Scientist: The target is the purine-binding chemotaxis protein CheW from Acanthopleuribacteraceae: MEKQFMTFSIADGIYGINILGIKEINYSSRFTAVPLAADHLVGLLNLRGQIVTILDMSLALGYKTRDIHDETSLLIMKTNMELSHVARKHGIDTHTDQVGFMVDRIGDVISCDESEIESVPAHIDVDVSKYLEGVVKRDDSLVGIINVPELLKYP

The starting minibinder is: SKEEKIIEDLNMLVPLLQRKVPNDPALKDILDKFVAIFNEYVNGEGELDDKEKRLKETEAKHKKQKGVPYMIRIQFMIAFRFLEALIFARKAQ

Predicted complex (target, then binder):
């Protein structure tokens, strides 16, 4: 079975999310993030009259806090109700609320066969690997495949 | 203006939270207290220092709640930060 992942960078890591779970990419200059006392940046985006909760993916993956820049890239997820029949057949799950993720930079869409998705290597930090459902090798690097529902349980 | 955008966002966030907490009396009470402060702010009623104190007390109650789903907890925290920012900005005028 062929799968497609939208790739993006967080610090020096490359990650991917199945494109069937993504609603759109937003390069909004009108998003304002606020720091939470609990150590991560969050905010709200009014997307065509609907509120989207925005989370900083870097902090969820255990990276250090960084400065917010005007060029924030936002990955807007489909809700569970918005998922296509194909997406549901592939076992894709997101959230009942509208959520989006701040990422450092949007990359290319990659295609791979399901057999190319490998288990997360043991040397990957547990704080990161618990949010990954697998890895895909590309150009001598690893693309970490995000487990979206698990990330949205972020402590 | 930034104030108008925050008010608009809160007007959308509050109903979302109201739909998510009807079976949790503690969270419902916390949200009701938040809404009362927000409405007083929007209507220009009462003292800003009183609203600030009540908002801090309401947030403290929220922080004591256990077992709150992550997204609900995050959305409450956003609400507190947004209303806090509104009150702060008006006090600076």

Colleague: All structures and binding outcomes here are computed predictions, not measurements.

Scientist: So if the first round introduces D to F at binder position 9 and R to M at 73, does binding go down?

Colleague: Yes, predicted binding drops. In helix 1, D9 rests against the target's L44 and I51, and the larger F9 also reaches T32, L45 and N46. In helix 4, position 73 loses a faint touch with target P155. The wider contact doesn't explain the drop, and neither swap can be blamed alone.

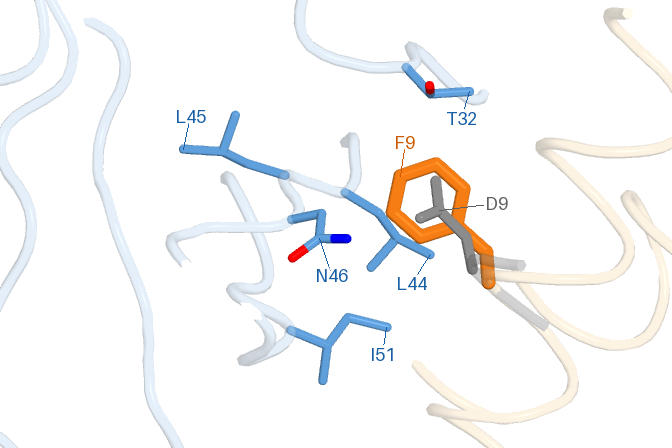
D to F at position 9, with the old side chain gray, the new one orange, and target T32, L44, L45, N46 and I51 blue. Throughout, dashed lines are the polar contacts of just the one model drawn; only those that persist from model to model count as bonds in the text.

Scientist: How does Y to R at position 70, with M to I at 77, change affinity?

Colleague: It probably lowers it. Y70, in helix 4, lies along target residues L152 to P155. Arginine hydrogen-bonds to the target backbone at L151 and Y154 but gives up K153, while position 77 loses target L36. The new bonds may not repay the lost packing.

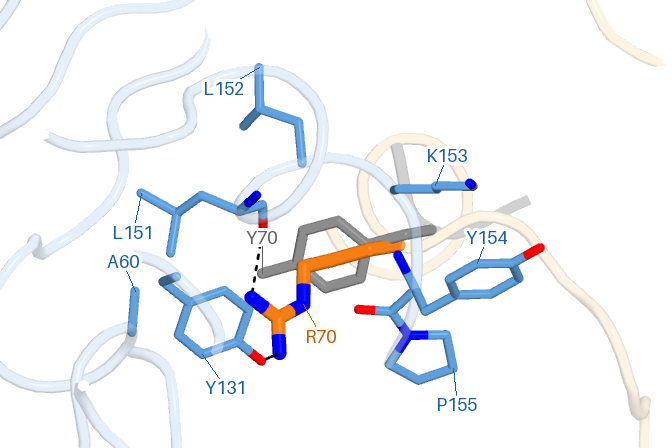
Y to R at position 70, beside target L151 through P155.

Scientist: Is the variant with R to W at position 81 a weaker or stronger partner?

Colleague: Weaker, the prediction says. Both side chains reach from helix 4 to target V34, and tryptophan adds P35. Binder I78 also gains V34, while binder M12 loses target Q50. These contacts offer no clear cause.

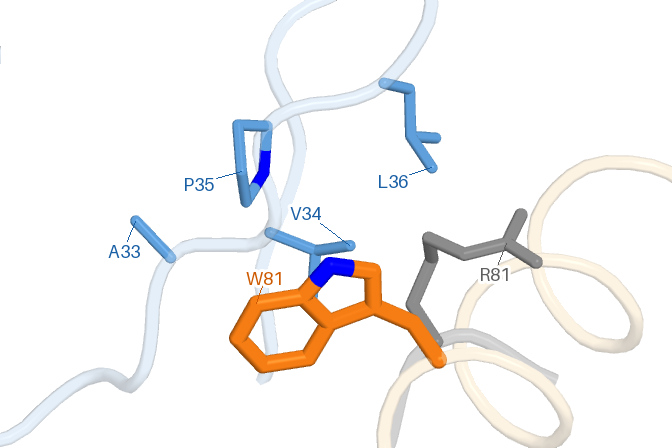
R to W at position 81, near target A33, V34, P35 and L36.

Scientist: Judge the variant with E to I at position 8, D to Y at 9 and R to E at 81: does binding drop?

Colleague: Yes, it is predicted to drop. Position 8 loses its glancing contact with target N46, Y9 adds target T32 to L44 and I51, and E81 still meets target V34. Leaving a hydrophobic isoleucine without a partner may cost something, but the swaps can't be separated.

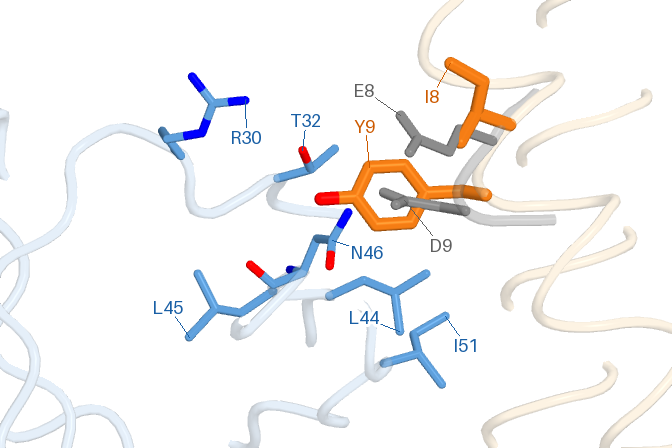
D to Y at position 9 and E to I at 8, near target T32, L44, N46 and I51.

Scientist: Which direction does binding move with R to E at position 73 and R to L at 81?

Colleague: Downward in the model, so the starting sequence remains the best design so far. Position 73 no longer brushes target P155, L81 keeps target V34, and binder F82 and A85 gain target P35. Packing doesn't account for the decline, though the shift toward negative charge might contribute.

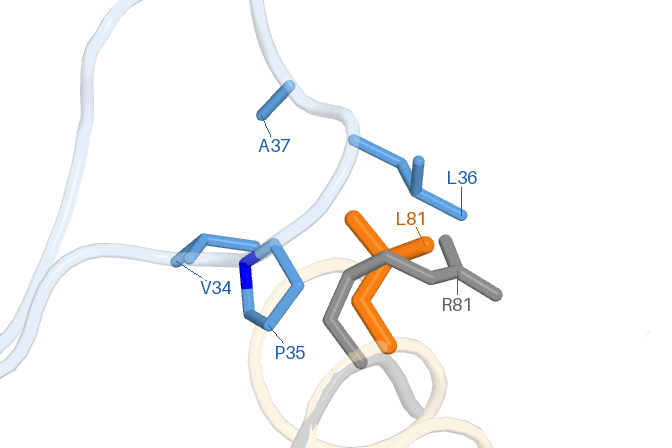
R to L at position 81, near target V34, P35, L36 and A37.

Scientist: So if I introduce M to I at position 71 and M to Y at 77, does binding go down?

Colleague: No, predicted binding goes up, and both helix 4 swaps carry forward. Where M77 meets only target L36, tyrosine spreads over V34, P35, L36 and V42 and hydrogen-bonds to the P35 backbone. I71 keeps target H95 and D97, trading T53 and V99 for L55. A ring with a polar tip plausibly suits a hydrophobic patch with exposed backbone, although either swap could supply the gain.

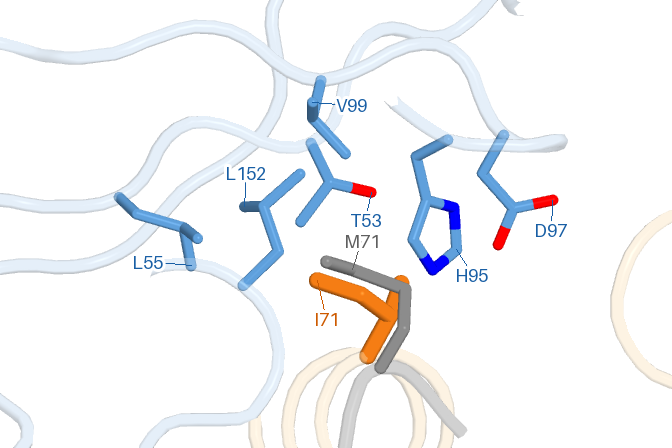
M to I at position 71, among target T53, L55, H95, D97 and V99.

Scientist: How does K to N at position 56 change affinity, compared with the best design so far?

Colleague: It is expected to lower it sharply. This helix 3 position has no lasting target contact with either residue. Elsewhere, binder Y70 loses target K153 and Y154, binder K5 gains a hydrogen bond to the target's R30 backbone, and binder F82 and A85 gain target P35. Asparagine favors helices less than lysine does, so the effect may travel through the binder's fold.

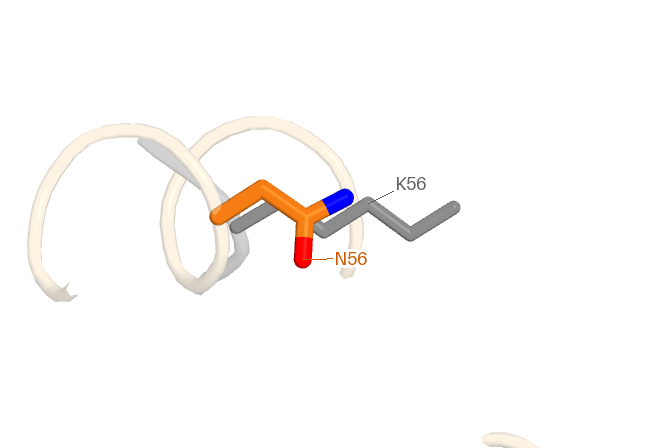
K to N at position 56, with no target residue close enough to draw.

Scientist: Does F to Y at position 82 make a weaker or stronger partner?

Colleague: Weaker, it appears from the model. F82, in helix 4, sits against target T32, V34 and L44. Tyrosine keeps those, adds P35 and hydrogen-bonds to the T32 and L44 backbone, while binder Y77 loses target V34. Stripping water from the hydroxyl may cost more than those bonds return.

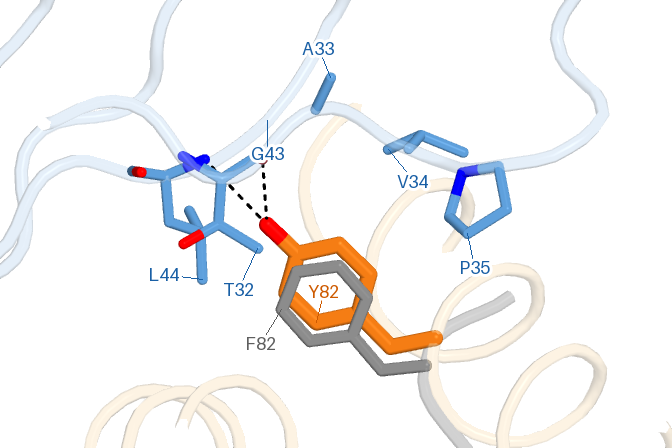
F to Y at position 82, near target T32, V34, P35 and L44.

Scientist: Judge Y to W at position 70: does binding drop?

Colleague: Yes, computed binding drops steeply. In the best design so far, Y70 touches target K153, Y154 and P155. Tryptophan keeps only Y154 and picks up A60 and L152, and binder Y77 loses target V34. The bulkier ring may settle poorly in this particular design.

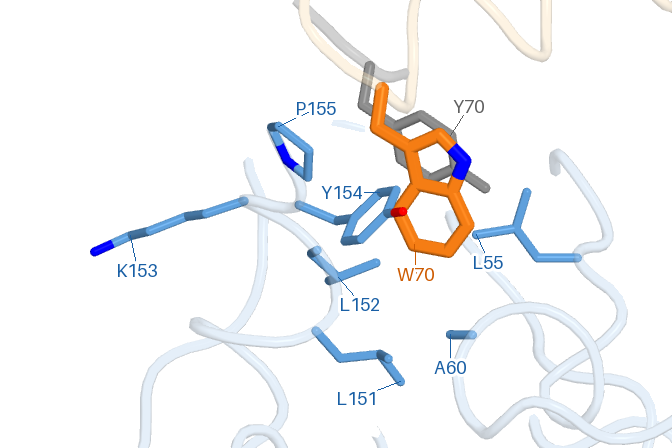
Y to W at position 70, near target A60 and L151 through P155.

Scientist: Which way does binding move with E to L at position 8, M to H at 12 and R to L at 81?

Colleague: Far downward, by prediction. M12, in helix 1, spans target N46, G49, Q50 and I51, whereas histidine holds only I51. L8 just grazes target N46, and L81 stays on target V34. Losing methionine's flexible reach is a plausible cause, but this round doesn't isolate it.

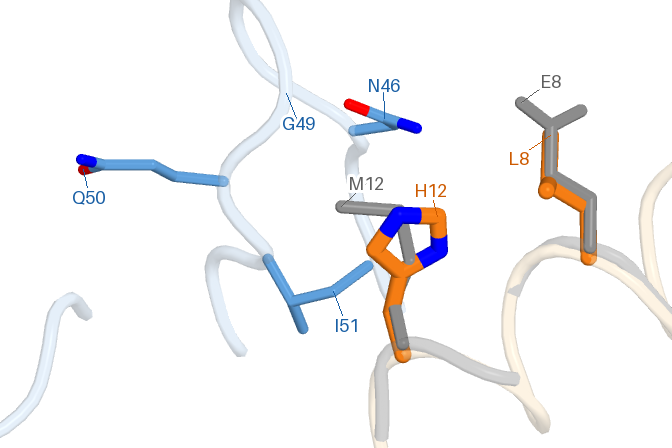
M to H at position 12 and E to L at 8, near target N46, G49, Q50 and I51.

Scientist: So if I introduce D to L at position 9, does binding go down?

Colleague: No, it is predicted to rise, and L9 joins the best design so far. Aspartate's hydrogen bond to target T32 gives way to packing against T32 and L44. Binder E8 gains a hydrogen bond to target N46, and binder A85 meets target P35. Leucine favors helices and likely suits this largely nonpolar spot better than a charge does. The earlier aromatics here come with other swaps, so we can't conclude they are too big.

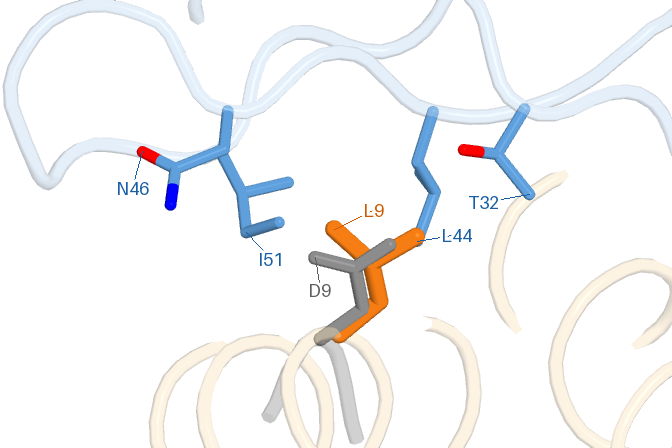
D to L at position 9, near target T32, L44, N46 and I51.

Scientist: How does K to R at position 2 change affinity?

Colleague: It probably leaves it about unchanged, so the swap isn't kept this round. Lysine, at the start of helix 1, has no steady partner, and arginine only skims target A33 and P35. Keeping the charge and adding so little contact seems consistent with that.

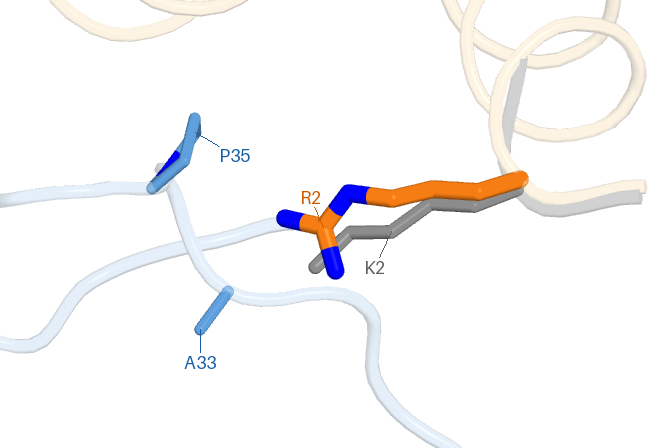
K to R at position 2, near target A33 and P35.

Scientist: Is the variant with M to E at position 12 and Y to I at 70 weaker or stronger?

Colleague: Much weaker, as modelled. E12 hydrogen-bonds to target N46 and keeps I51 but loses G49 and Q50, and binder E8 loses its own bond to N46. I70 retains target L152 without K153 or Y154. Both positions cover less of the target, which may outweigh gains elsewhere by binder R73 and Y77.

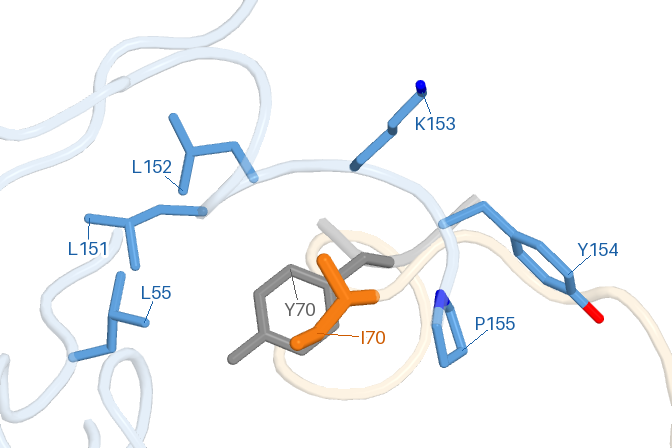
Y to I at position 70, near target L152, K153 and Y154.

Scientist: Judge K to I at position 5, L to I at 13 and F to V at 82: does binding drop?

Colleague: Yes, the predicted drop is large. In helix 1, position 5 stays at the fringe and I13 adds target I51 to L44. F82 covers target T32, V34, P35 and L44, but valine scarcely reaches T32 and V34. The missing ring may leave a gap, and all three new residues are beta-branched, which helices tend to disfavor.

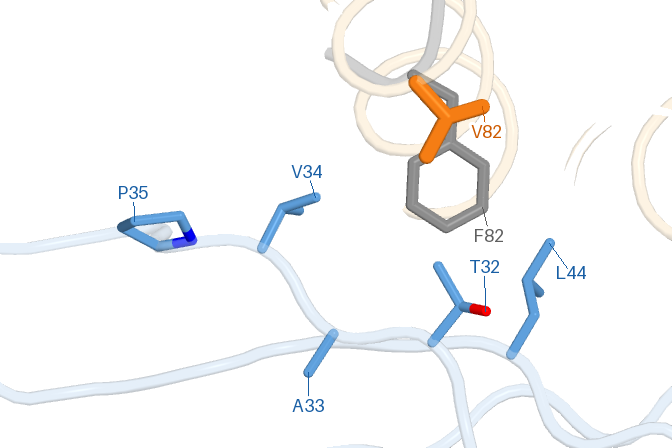
F to V at position 82, near target T32, V34, P35 and L44.

Scientist: Which direction does binding move with Y to W at position 70, now that L9 is present?

Colleague: Nowhere; the prediction stays about flat, and tyrosine remains. Tryptophan keeps target L152 and exchanges K153 and Y154 for L55 and P155. It sits differently than in its earlier round, which may be why it is tolerated now, though the contacts don't show how position 9 would cause that.

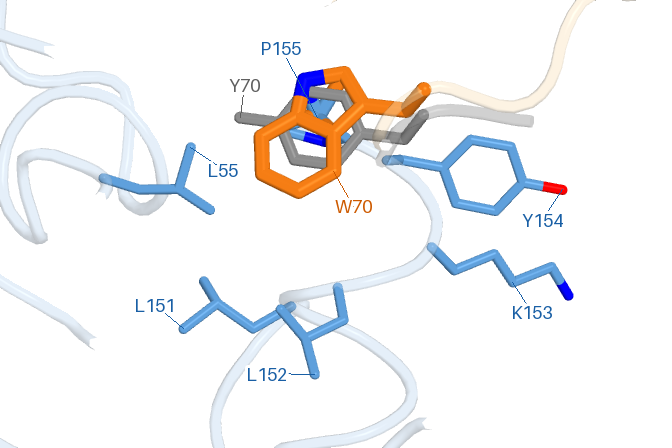
Y to W at position 70, near target L55, L152 and P155.

Scientist: So if I introduce K to R at position 2, N to Q at 11 and K to E at 63, does binding go down?

Colleague: No, modelled binding goes up, and all three swaps are kept. Unlike lysine, R2 hydrogen-bonds to the target's A33 backbone. Positions 11, in helix 1, and 63, in helix 3, have no steady target contact before or after. Binder Y77 regains target P35 and L36, while binder I78 and A85 lose V34 and P35, respectively. Since R2 alone makes little difference, one or both companions probably contribute, perhaps through helix stability or charge.

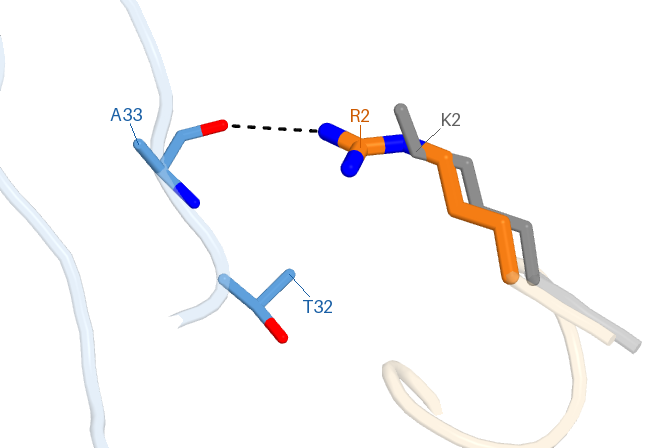
K to R at position 2, near target T32 and A33.

Scientist: Which design is best overall?

Colleague: That one, carrying R2, L9, Q11, E63, I71 and Y77. It is predicted to bind far better than the start, with a confidently modelled interface: SREEKIIELLQMLVPLLQRKVPNDPALKDILDKFVAIFNEYVNGEGELDDKEKRLKETEAKHEKQKGVPYIIRIQFYIAFRFLEALIFARKAQ

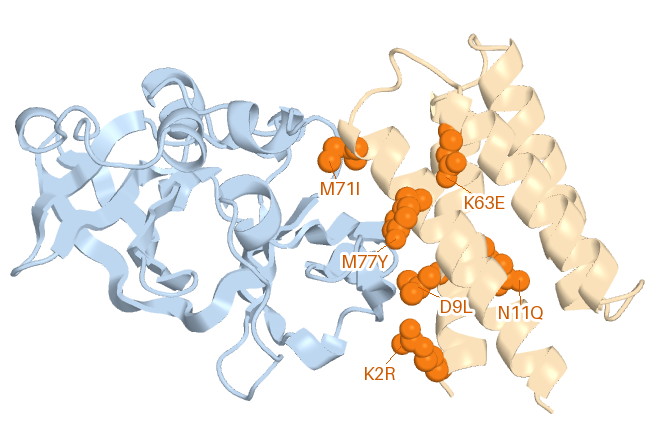
The final complex, with the target pale blue, the binder pale orange and side chains that differ from the start as orange spheres.

Scientist: What does this target want from a binder?

Colleague: The predictions favor a mostly hydrophobic face on helices 1 and 4, laid across the target's strands. In helix 1, that means leucines at 9 and 13 against target L44, and flexible methionine at 12 over target G49 to I51. In helix 4, they favor aromatics: Y70 along the target's C-terminus, Y77 at target P35 and L36, and F82 on target V34 and L44. Isoleucines at 71, 74 and 78 fill in between, and R81 rests on target V34. Polar links join binder R2 to the target's A33 backbone and binder Q75 to target T53, with a salt bridge from binder K20 to target D97.

The predictions argue against tyrosine at 82, tryptophan at 81 and asparagine at 56, while tryptophan at 70 is neutral at best. With less certainty, because the swaps come in groups, they also disfavor histidine or glutamate at 12 and losing the ring at 70 or 82.